# Substitutions in a nanobody designed against zebrafish barrier-to-autointegration factor

Target, barrier-to-autointegration factor from Danio rerio: MSSTSQKHKDFVAEPMGEKSVMALAGIGEVLGKRLEEKGFDKAYVVLGQFLVLRKDEELFREWLKDTCGANTKQQGDCYSCLREWCDSFL

Starting binder, a 118-residue nanobody (VHH): QWQLVESGGGLVQAGGSLRLSCTASGFTVSDVGMGWYRQTAGNEREWVAFINLGGVTRYADSVKGRFTISRDNAKNTVYLQMNSLKPEDTAVYYCAAQTLYNIGGPHWGQGTPVTVSS

This is the structural model for those sequences.
Amino acid sequence: MSSTSQKHKDFVAEPMGEKSVMALAGIGEVLGKRLEEKGFDKAYVVLGQFLVLRKDEELFREWLKDTCGANTKQQGDCYSCLREWCDSFL
Amino acid sequence: QWQLVESGGGLVQAGGSLRLSCTASGFTVSDVGMGWYRQTAGNEREWVAFINLGGVTRYADSVKGRFTISRDNAKNTVYLQMNSLKPEDTAVYYCAAQTLYNIGGPHWGQGTPVTVSS
């Protein structure tokens, strides 16, 4: 069985548009609210940060941990989700 | 100034085919992501197909296997080949250009109406 969640599959299946930050794999209500409080309310704003970090996995994971307290699994899920989305739609 | 002009819409019988065209001016279609969206009366605009800078194509589930997006860089034009059309494909079809600066709200053309009669 693939470890890719349905949330991941849903996110990468189409352009992100105006989707909430909470649409990203690994980002639920708790982490999403923390990100929103810091101005990261839309998935595309988090994409912007991901691109500023040049899609670097280690830098992005650390930024996510420092910014909203994401654990190791949440960091990996969000990274993979954005990486795959970029491969399809950027 | 960026412009997108859609054409090729019209009235077609169910099971038929149409090819929509989107000609760009003010930018080169291979430099940005290009997509097709559609809108039916009383509904929000719905994504249909996308082609990224690298030529990777993606489709909404409702059109997979029936619609094909492509681009012709020499003509600065993107196409949507629509086969096996159904009445539920009736909509105004919009071409869209996506850059890093407009991910949430791509630049739109004015639309071309498509009617599929049963």
């Amino acid at each position: 069985m693939s470890s890719t969640s349905q949330k991941h599959k849903d996110f990468v299946a189409e352009p992100m548009g105006e989707k909430s930050v909470m649409a990203l794999a690994g980002i639920g209500e708790v982490l999403g609210k923390r990100l929103e409080e810091k101005g990261f309310d839309k998935a595309y704003v988090v994409l912007g940060q991901f691109l500023v970090l040049r899609k670097d996995e280690e830098l992005f994971r650390e930024w996510l941990k420092d910014t909203c307290g994401a654990n190791t699994k949440q960091q990996g899920d969000c990274y993979s989700c954005l990486r795959e989305w970029c491969d399809s739609f950027l | 100034q960026w412009q997108l002009v859609e054409s090729g819409g019209g009235l077609v019988q169910a099971g038929g085919s149409l090819r929509l065209s989107c000609t760009a001016s003010g930018f080169t279609v291979s430099d940005v992501g290009m997509g097709w969206y559609r809108q039916t009366a009383g509904n929000e605009r719905e994504w249909v197909a996308f082609i990224n800078l690298g030529g990777v194509t993606r489709y909404a589930d409702s059109v997979k296997g029936r619609f094909t997006i492509s681009r012709d860089n020499a003509k600065n034009t993107v196409y949507l080949q629509m086969n096996s059309l159904k009445p539920e494909d009736t909509a105004v079809y919009y071409c869209a250009a996506q850059t890093l600066y407009n991910i949430g709200g791509p630049h739109w053309g004015q639309g071309t109406p498509v009617t599929v009669s049963s």

The site combined the target's C-terminal residues, Trp85 to Leu90, with the loop around Pro15 and the helical residues Tyr44 and Leu47. Target Phe89 was contacted by binder Trp47, Phe50, Asn52, Arg58 and Gln98. Binder Trp47 also met target Glu14 and Pro15, binder Leu100 lay against target Leu90, and binder Ile103 sat among target Met16, Tyr44, Leu47 and Trp85.

All structures and binding effects were computed rather than measured, and may be in error. Residues were numbered sequentially along each chain, not by an antibody scheme. Each variant was made from, and compared with, the working design, meaning the best design up to that point.

## Isoleucine in place of Asp31

With isoleucine in place of Asp31, the binder's predicted hold on the target was looser. Neither residue made a steady target contact from this CDR1 position, so the contacts did not explain the loss. Asp31 was retained.

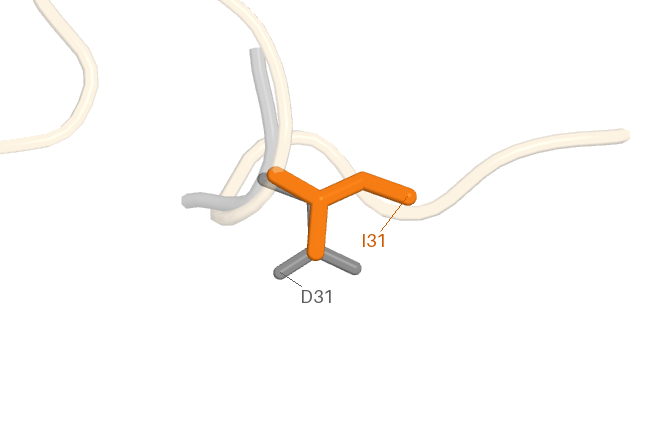
Isoleucine (orange) in place of Asp31 (gray), with no target residue (blue in the close-ups) near enough to be drawn. Dashes in these pictures mark polar contacts in a single prediction; only those that persist from model to model count as bonds in the text.

## Isoleucine in place of Phe50

Isoleucine in place of Phe50 was predicted to be highly detrimental to binding. In CDR2, the phenylalanine ring had rested against target Phe89, whereas the variant could not be placed reliably on the target. A smaller, branched side chain was probably a poor replacement for that aromatic surface. Phe50 was kept.

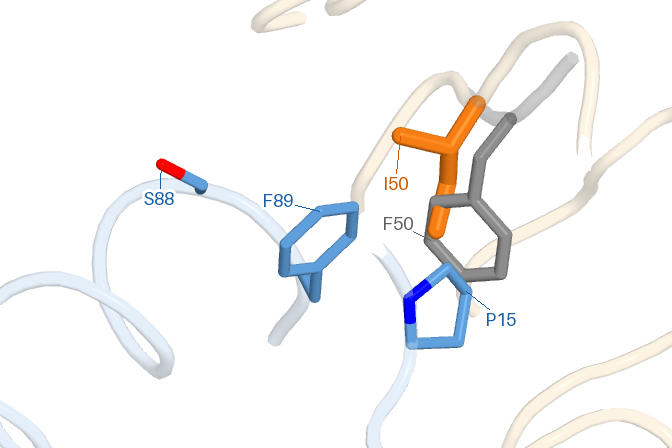
Isoleucine in place of Phe50, with target Pro15, Ser88 and Phe89.

## Leucine in place of Gly104

Introducing leucine in place of Gly104 was expected to lower binding sharply. This CDR3 glycine had only grazed target Gly17, Glu18 and Tyr44, and with leucine no dependable bound arrangement emerged. The loop may have needed glycine's small size or backbone freedom, and Gly104 stayed.

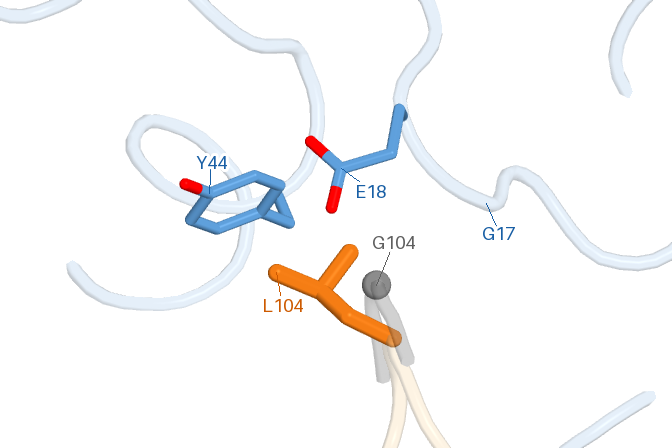
Leucine in place of Gly104, with target Gly17, Glu18 and Tyr44.

## Valine in place of Phe50

With valine in place of Phe50, the modelled binder plausibly bound the target far worse. Its position on the target was uncertain, so no new contacts could be assigned. Valine, smaller still than isoleucine, presumably could not reproduce the ring's packing against target Phe89. The substitution was dropped.

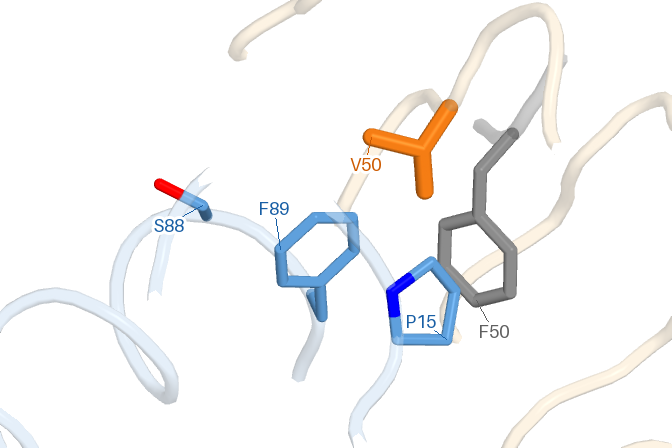
Valine in place of Phe50, with target Pro15, Ser88 and Phe89.

## Histidine in place of Gly105

The variant with histidine in place of Gly105 showed a large gain in predicted affinity. Glycine at this CDR3 position had scarcely reached target Glu18, while histidine both lay against it and formed a hydrogen bond with it. An imidazole ring can donate a hydrogen bond to a carboxylate, and this pairing probably accounted for the gain. His105 entered the working design.

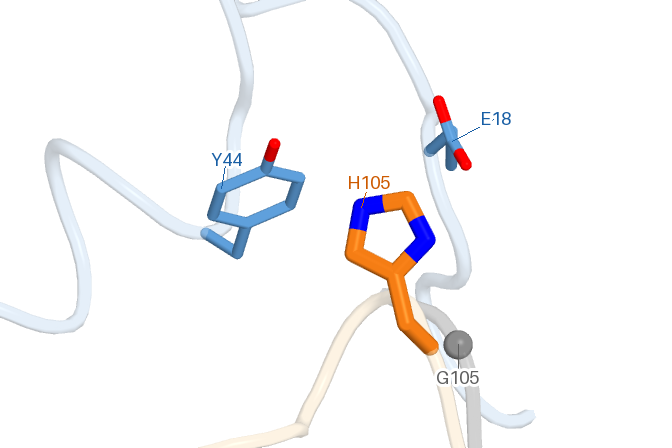
Histidine in place of Gly105, with target Glu18 and Tyr44.

## Isoleucine in place of Thr57

Isoleucine in place of Thr57 made the computed hold on the target slightly tighter. The substitution replaced a hydroxyl-bearing CDR2 side chain with a nonpolar one, also β-branched. Neither engaged the target consistently, leaving the small gain unexplained. Ile57 was carried forward with His105.

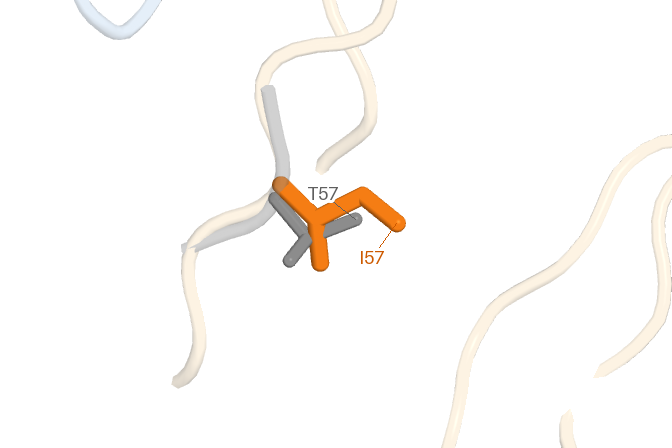
Isoleucine in place of Thr57, with no target residue close enough to be drawn.

## Valine in place of Phe50, alongside Ile57 and His105

Applied to the updated working design, valine in place of Phe50 was predicted to be highly detrimental. Valine still touched target Phe89, and binder Leu53 and Ile103 gained contact with target Leu90. However, Ile103 parted from target Tyr44, and binder His105 lost both its hydrogen bond and its packing with target Glu18. Shrinking this CDR2 residue thus appeared to shift the fit as far away as CDR3. Phe50 remained.

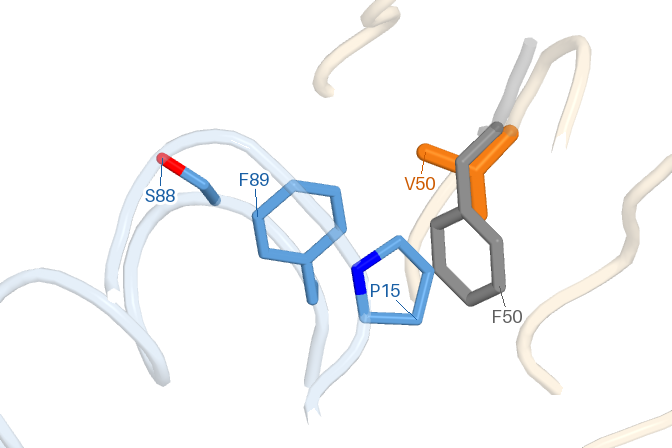
Valine in place of Phe50, shown with target Pro15, Ser88 and Phe89.

## Histidine in place of Val56

Introducing histidine in place of Val56 was expected to lower binding. Both residues merely brushed target Asp87 and Ser88 from CDR2. Elsewhere, binder Leu53 gained contact with target Leu90, and binder His105 gained a hydrogen bond to target Tyr44. These additions offered no reason for the decline, and Val56 was kept.

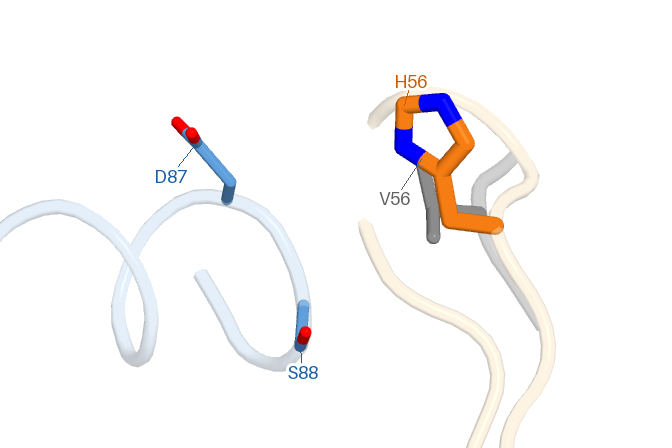
Histidine in place of Val56, with target Asp87 and Ser88.

## Lysine in place of Gly104

With lysine in place of Gly104, the modelled binder plausibly bound far worse. Lysine lay against target Glu18 and Tyr44, which glycine had only skimmed, and binder Asn52 and Arg58 gained hydrogen bonds to the backbone of target Leu90 and Val12, respectively. Binder Ile103, however, lost its contact with Tyr44. The long side chain may have disturbed its neighbour's seating, at a cost that a positive charge near Glu18 did not repay. Gly104 was retained.

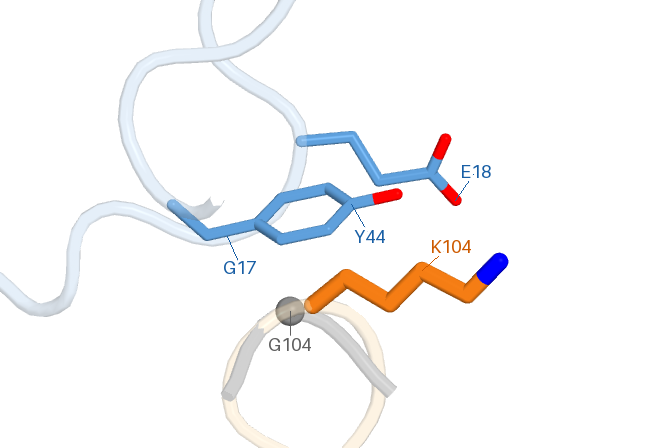
Lysine in place of Gly104, with target Gly17, Glu18 and Tyr44.

## Leucine in place of Phe50

The variant with leucine in place of Phe50 showed a large loss in predicted affinity. Leucine preserved contact with target Phe89, but binder Ile103 lost target Tyr44 and Trp85 while gaining Leu90. Because leucine lacks the β-branch of valine and isoleucine, their shared shortcoming was more likely the absence of a large, flat ring. The working design was unchanged.

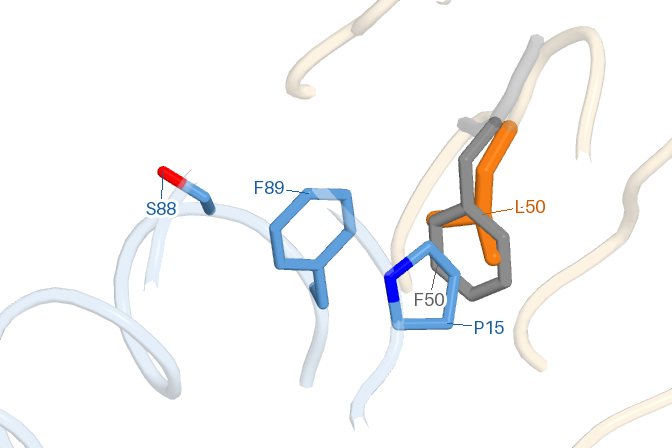
Leucine in place of Phe50, with target Pro15, Ser88 and Phe89.

## Isoleucine in place of Leu100

With isoleucine in place of Leu100, the predicted hold on the target was slightly tighter. Leucine at this CDR3 position had met only target Leu90, whereas isoleucine also reached target Leu51. Moving the branch point seemed to suit this pair of nonpolar side chains a little better. Ile100 joined the working design.

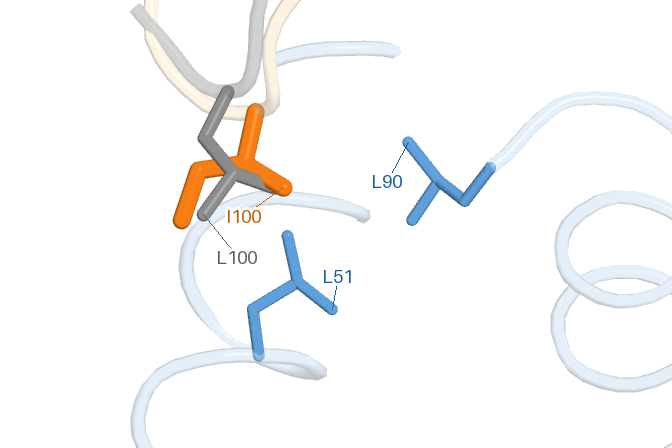
Isoleucine in place of Leu100, with target Leu51 and Leu90.

## Asparagine in place of Gly104

Asparagine in place of Gly104 was predicted to be detrimental to binding. It replaced glycine's glancing contacts with a hydrogen bond to target Glu18 and packing against target Tyr44. As with lysine, binder Ile103 lost its own contact with Tyr44. The penalty was milder than for leucine or lysine, but again suggested that a side chain here interfered with the fit of the loop. Glycine was kept.

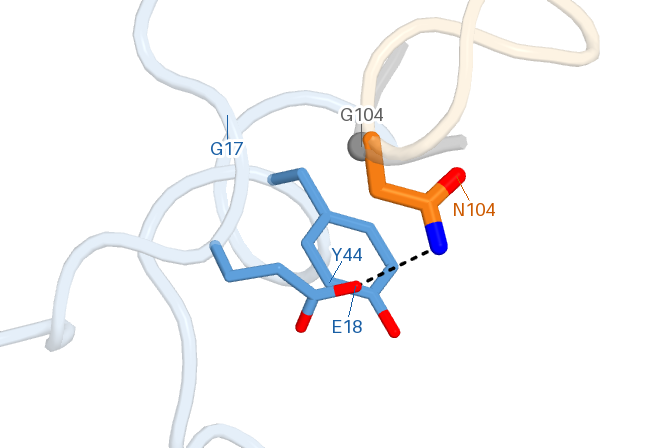
Asparagine in place of Gly104, with target Gly17, Glu18 and Tyr44.

## Serine in place of Gln98

Introducing serine in place of Gln98 was expected to lower binding. Glutamine had extended from CDR3 to form a hydrogen bond with the backbone of target Phe89, while serine made no lasting target contact. Although also polar, serine was probably too short to span the gap. Gln98 stayed.

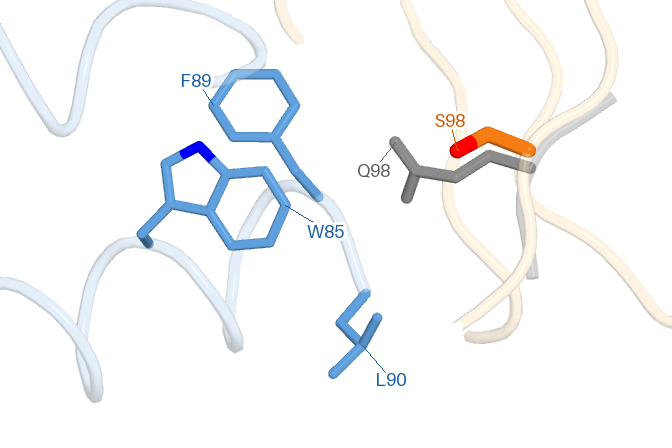
Serine in place of Gln98, with target Trp85, Phe89 and Leu90.

## Valine in place of Ile100

With valine in place of Ile100, the modelled binder plausibly bound about as well as before. Valine maintained the contacts with target Leu51 and Leu90, and a hydrogen bond appeared between the backbones of binder Leu53 and target Leu90. Either β-branched nonpolar residue appeared adequate here. With no clear gain from valine, Ile100 was retained.

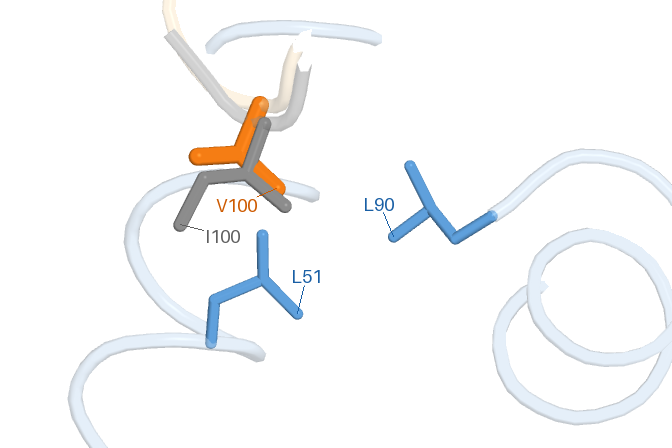
Valine in place of Ile100, with target Leu51 and Leu90.

## Tryptophan in place of Arg58

The variant with tryptophan in place of Arg58 showed a large loss in computed affinity. Both residues lay against target Ser88 and Phe89 from CDR2, but arginine's hydrogen bond to Ser88 gave way to one with that residue's backbone. Binder Asn52 also lost contact with target Leu90, while the backbones of binder Leu53 and Leu90 gained a hydrogen bond. The rigid, neutral indole may have suited this helix end less well than flexible, charged arginine, although these modest contact changes did not fully explain so large a loss. Arg58 was kept.

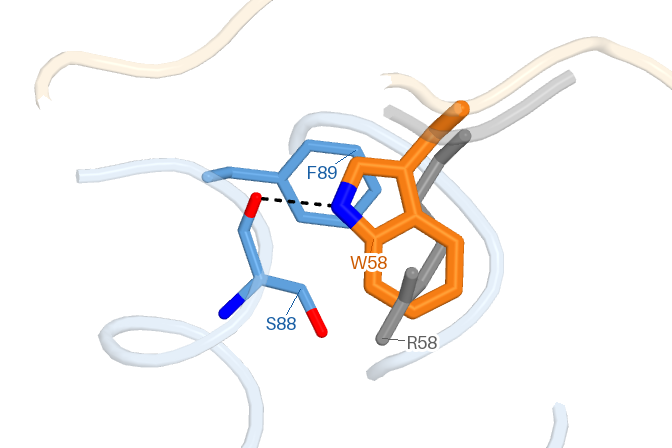
Tryptophan in place of Arg58, with target Ser88 and Phe89.

## Alanine in place of Asn52

Alanine in place of Asn52 loosened the predicted hold on the target. This CDR2 asparagine had formed hydrogen bonds to the backbone of target Asp87 and Ser88 and had nestled against Ser88, Phe89 and Leu90. Alanine preserved only the Phe89 contact. An amide can satisfy the carbonyl groups exposed at the end of a helix, which a methyl group cannot, and this probably contributed to the loss. Asn52 was retained.

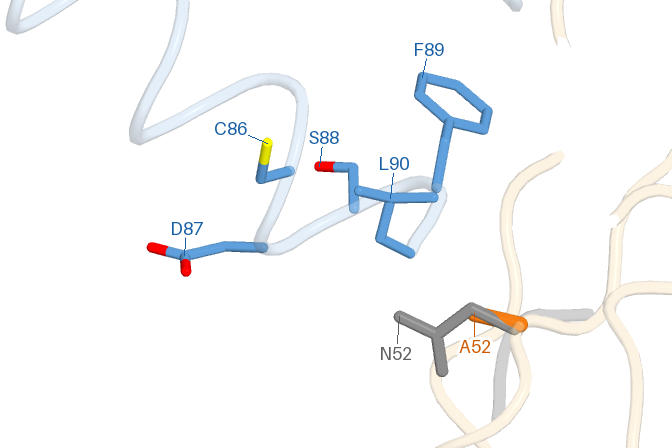
Alanine in place of Asn52, with target Cys86, Asp87, Ser88, Phe89 and Leu90.

## The final design and the preferences of the target

The best design carried isoleucine in place of Thr57, isoleucine in place of Leu100 and histidine in place of Gly105. It was predicted to bind far better than the starting binder, and its interface was modelled with confidence.

Final sequence: QWQLVESGGGLVQAGGSLRLSCTASGFTVSDVGMGWYRQTAGNEREWVAFINLGGVIRYADSVKGRFTISRDNAKNTVYLQMNSLKPEDTAVYYCAAQTIYNIGHPHWGQGTPVTVSS

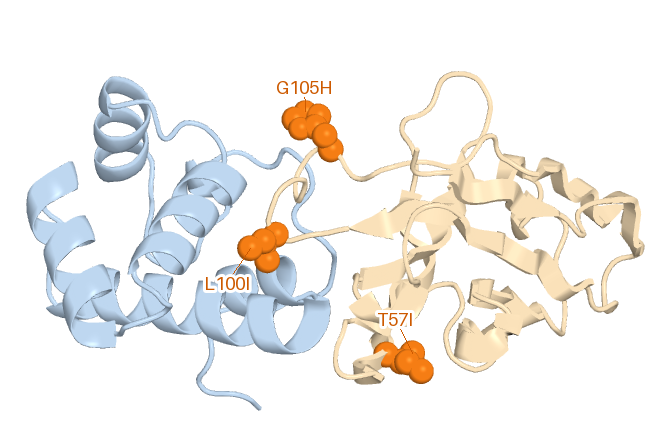
The whole final complex, with the target in pale blue, the binder in pale orange and the side chains that differ from the start as orange spheres.

The predictions favored a binder that surrounded target Phe89 with aromatic packing and hydrogen bonds. On the binder, this meant phenylalanine at position 50, asparagine at 52 for the backbone of the helix end, arginine at 58 for target Ser88, and a polar side chain with glutamine's reach at 98. Framework Trp47 and CDR3 Ile103 supplied further packing, although neither was varied. Elsewhere in CDR3, the predictions strongly favored histidine over glycine at 105, facing target Glu18, and preferred glycine at 104. Isoleucine or valine suited position 100, against target Leu51 and Leu90. Binder Asp31, Val56 and, slightly, Ile57 were preferred over the alternatives tried, for reasons the contacts did not reveal.

The predictions disfavored aliphatic residues at binder position 50, added side chains at 104, tryptophan at 58, and shortened side chains at 52 or 98. Extra contacts alone did not ensure better predicted binding, and every variant seen to separate binder Ile103 from target Tyr44 fared worse, whatever it gained elsewhere.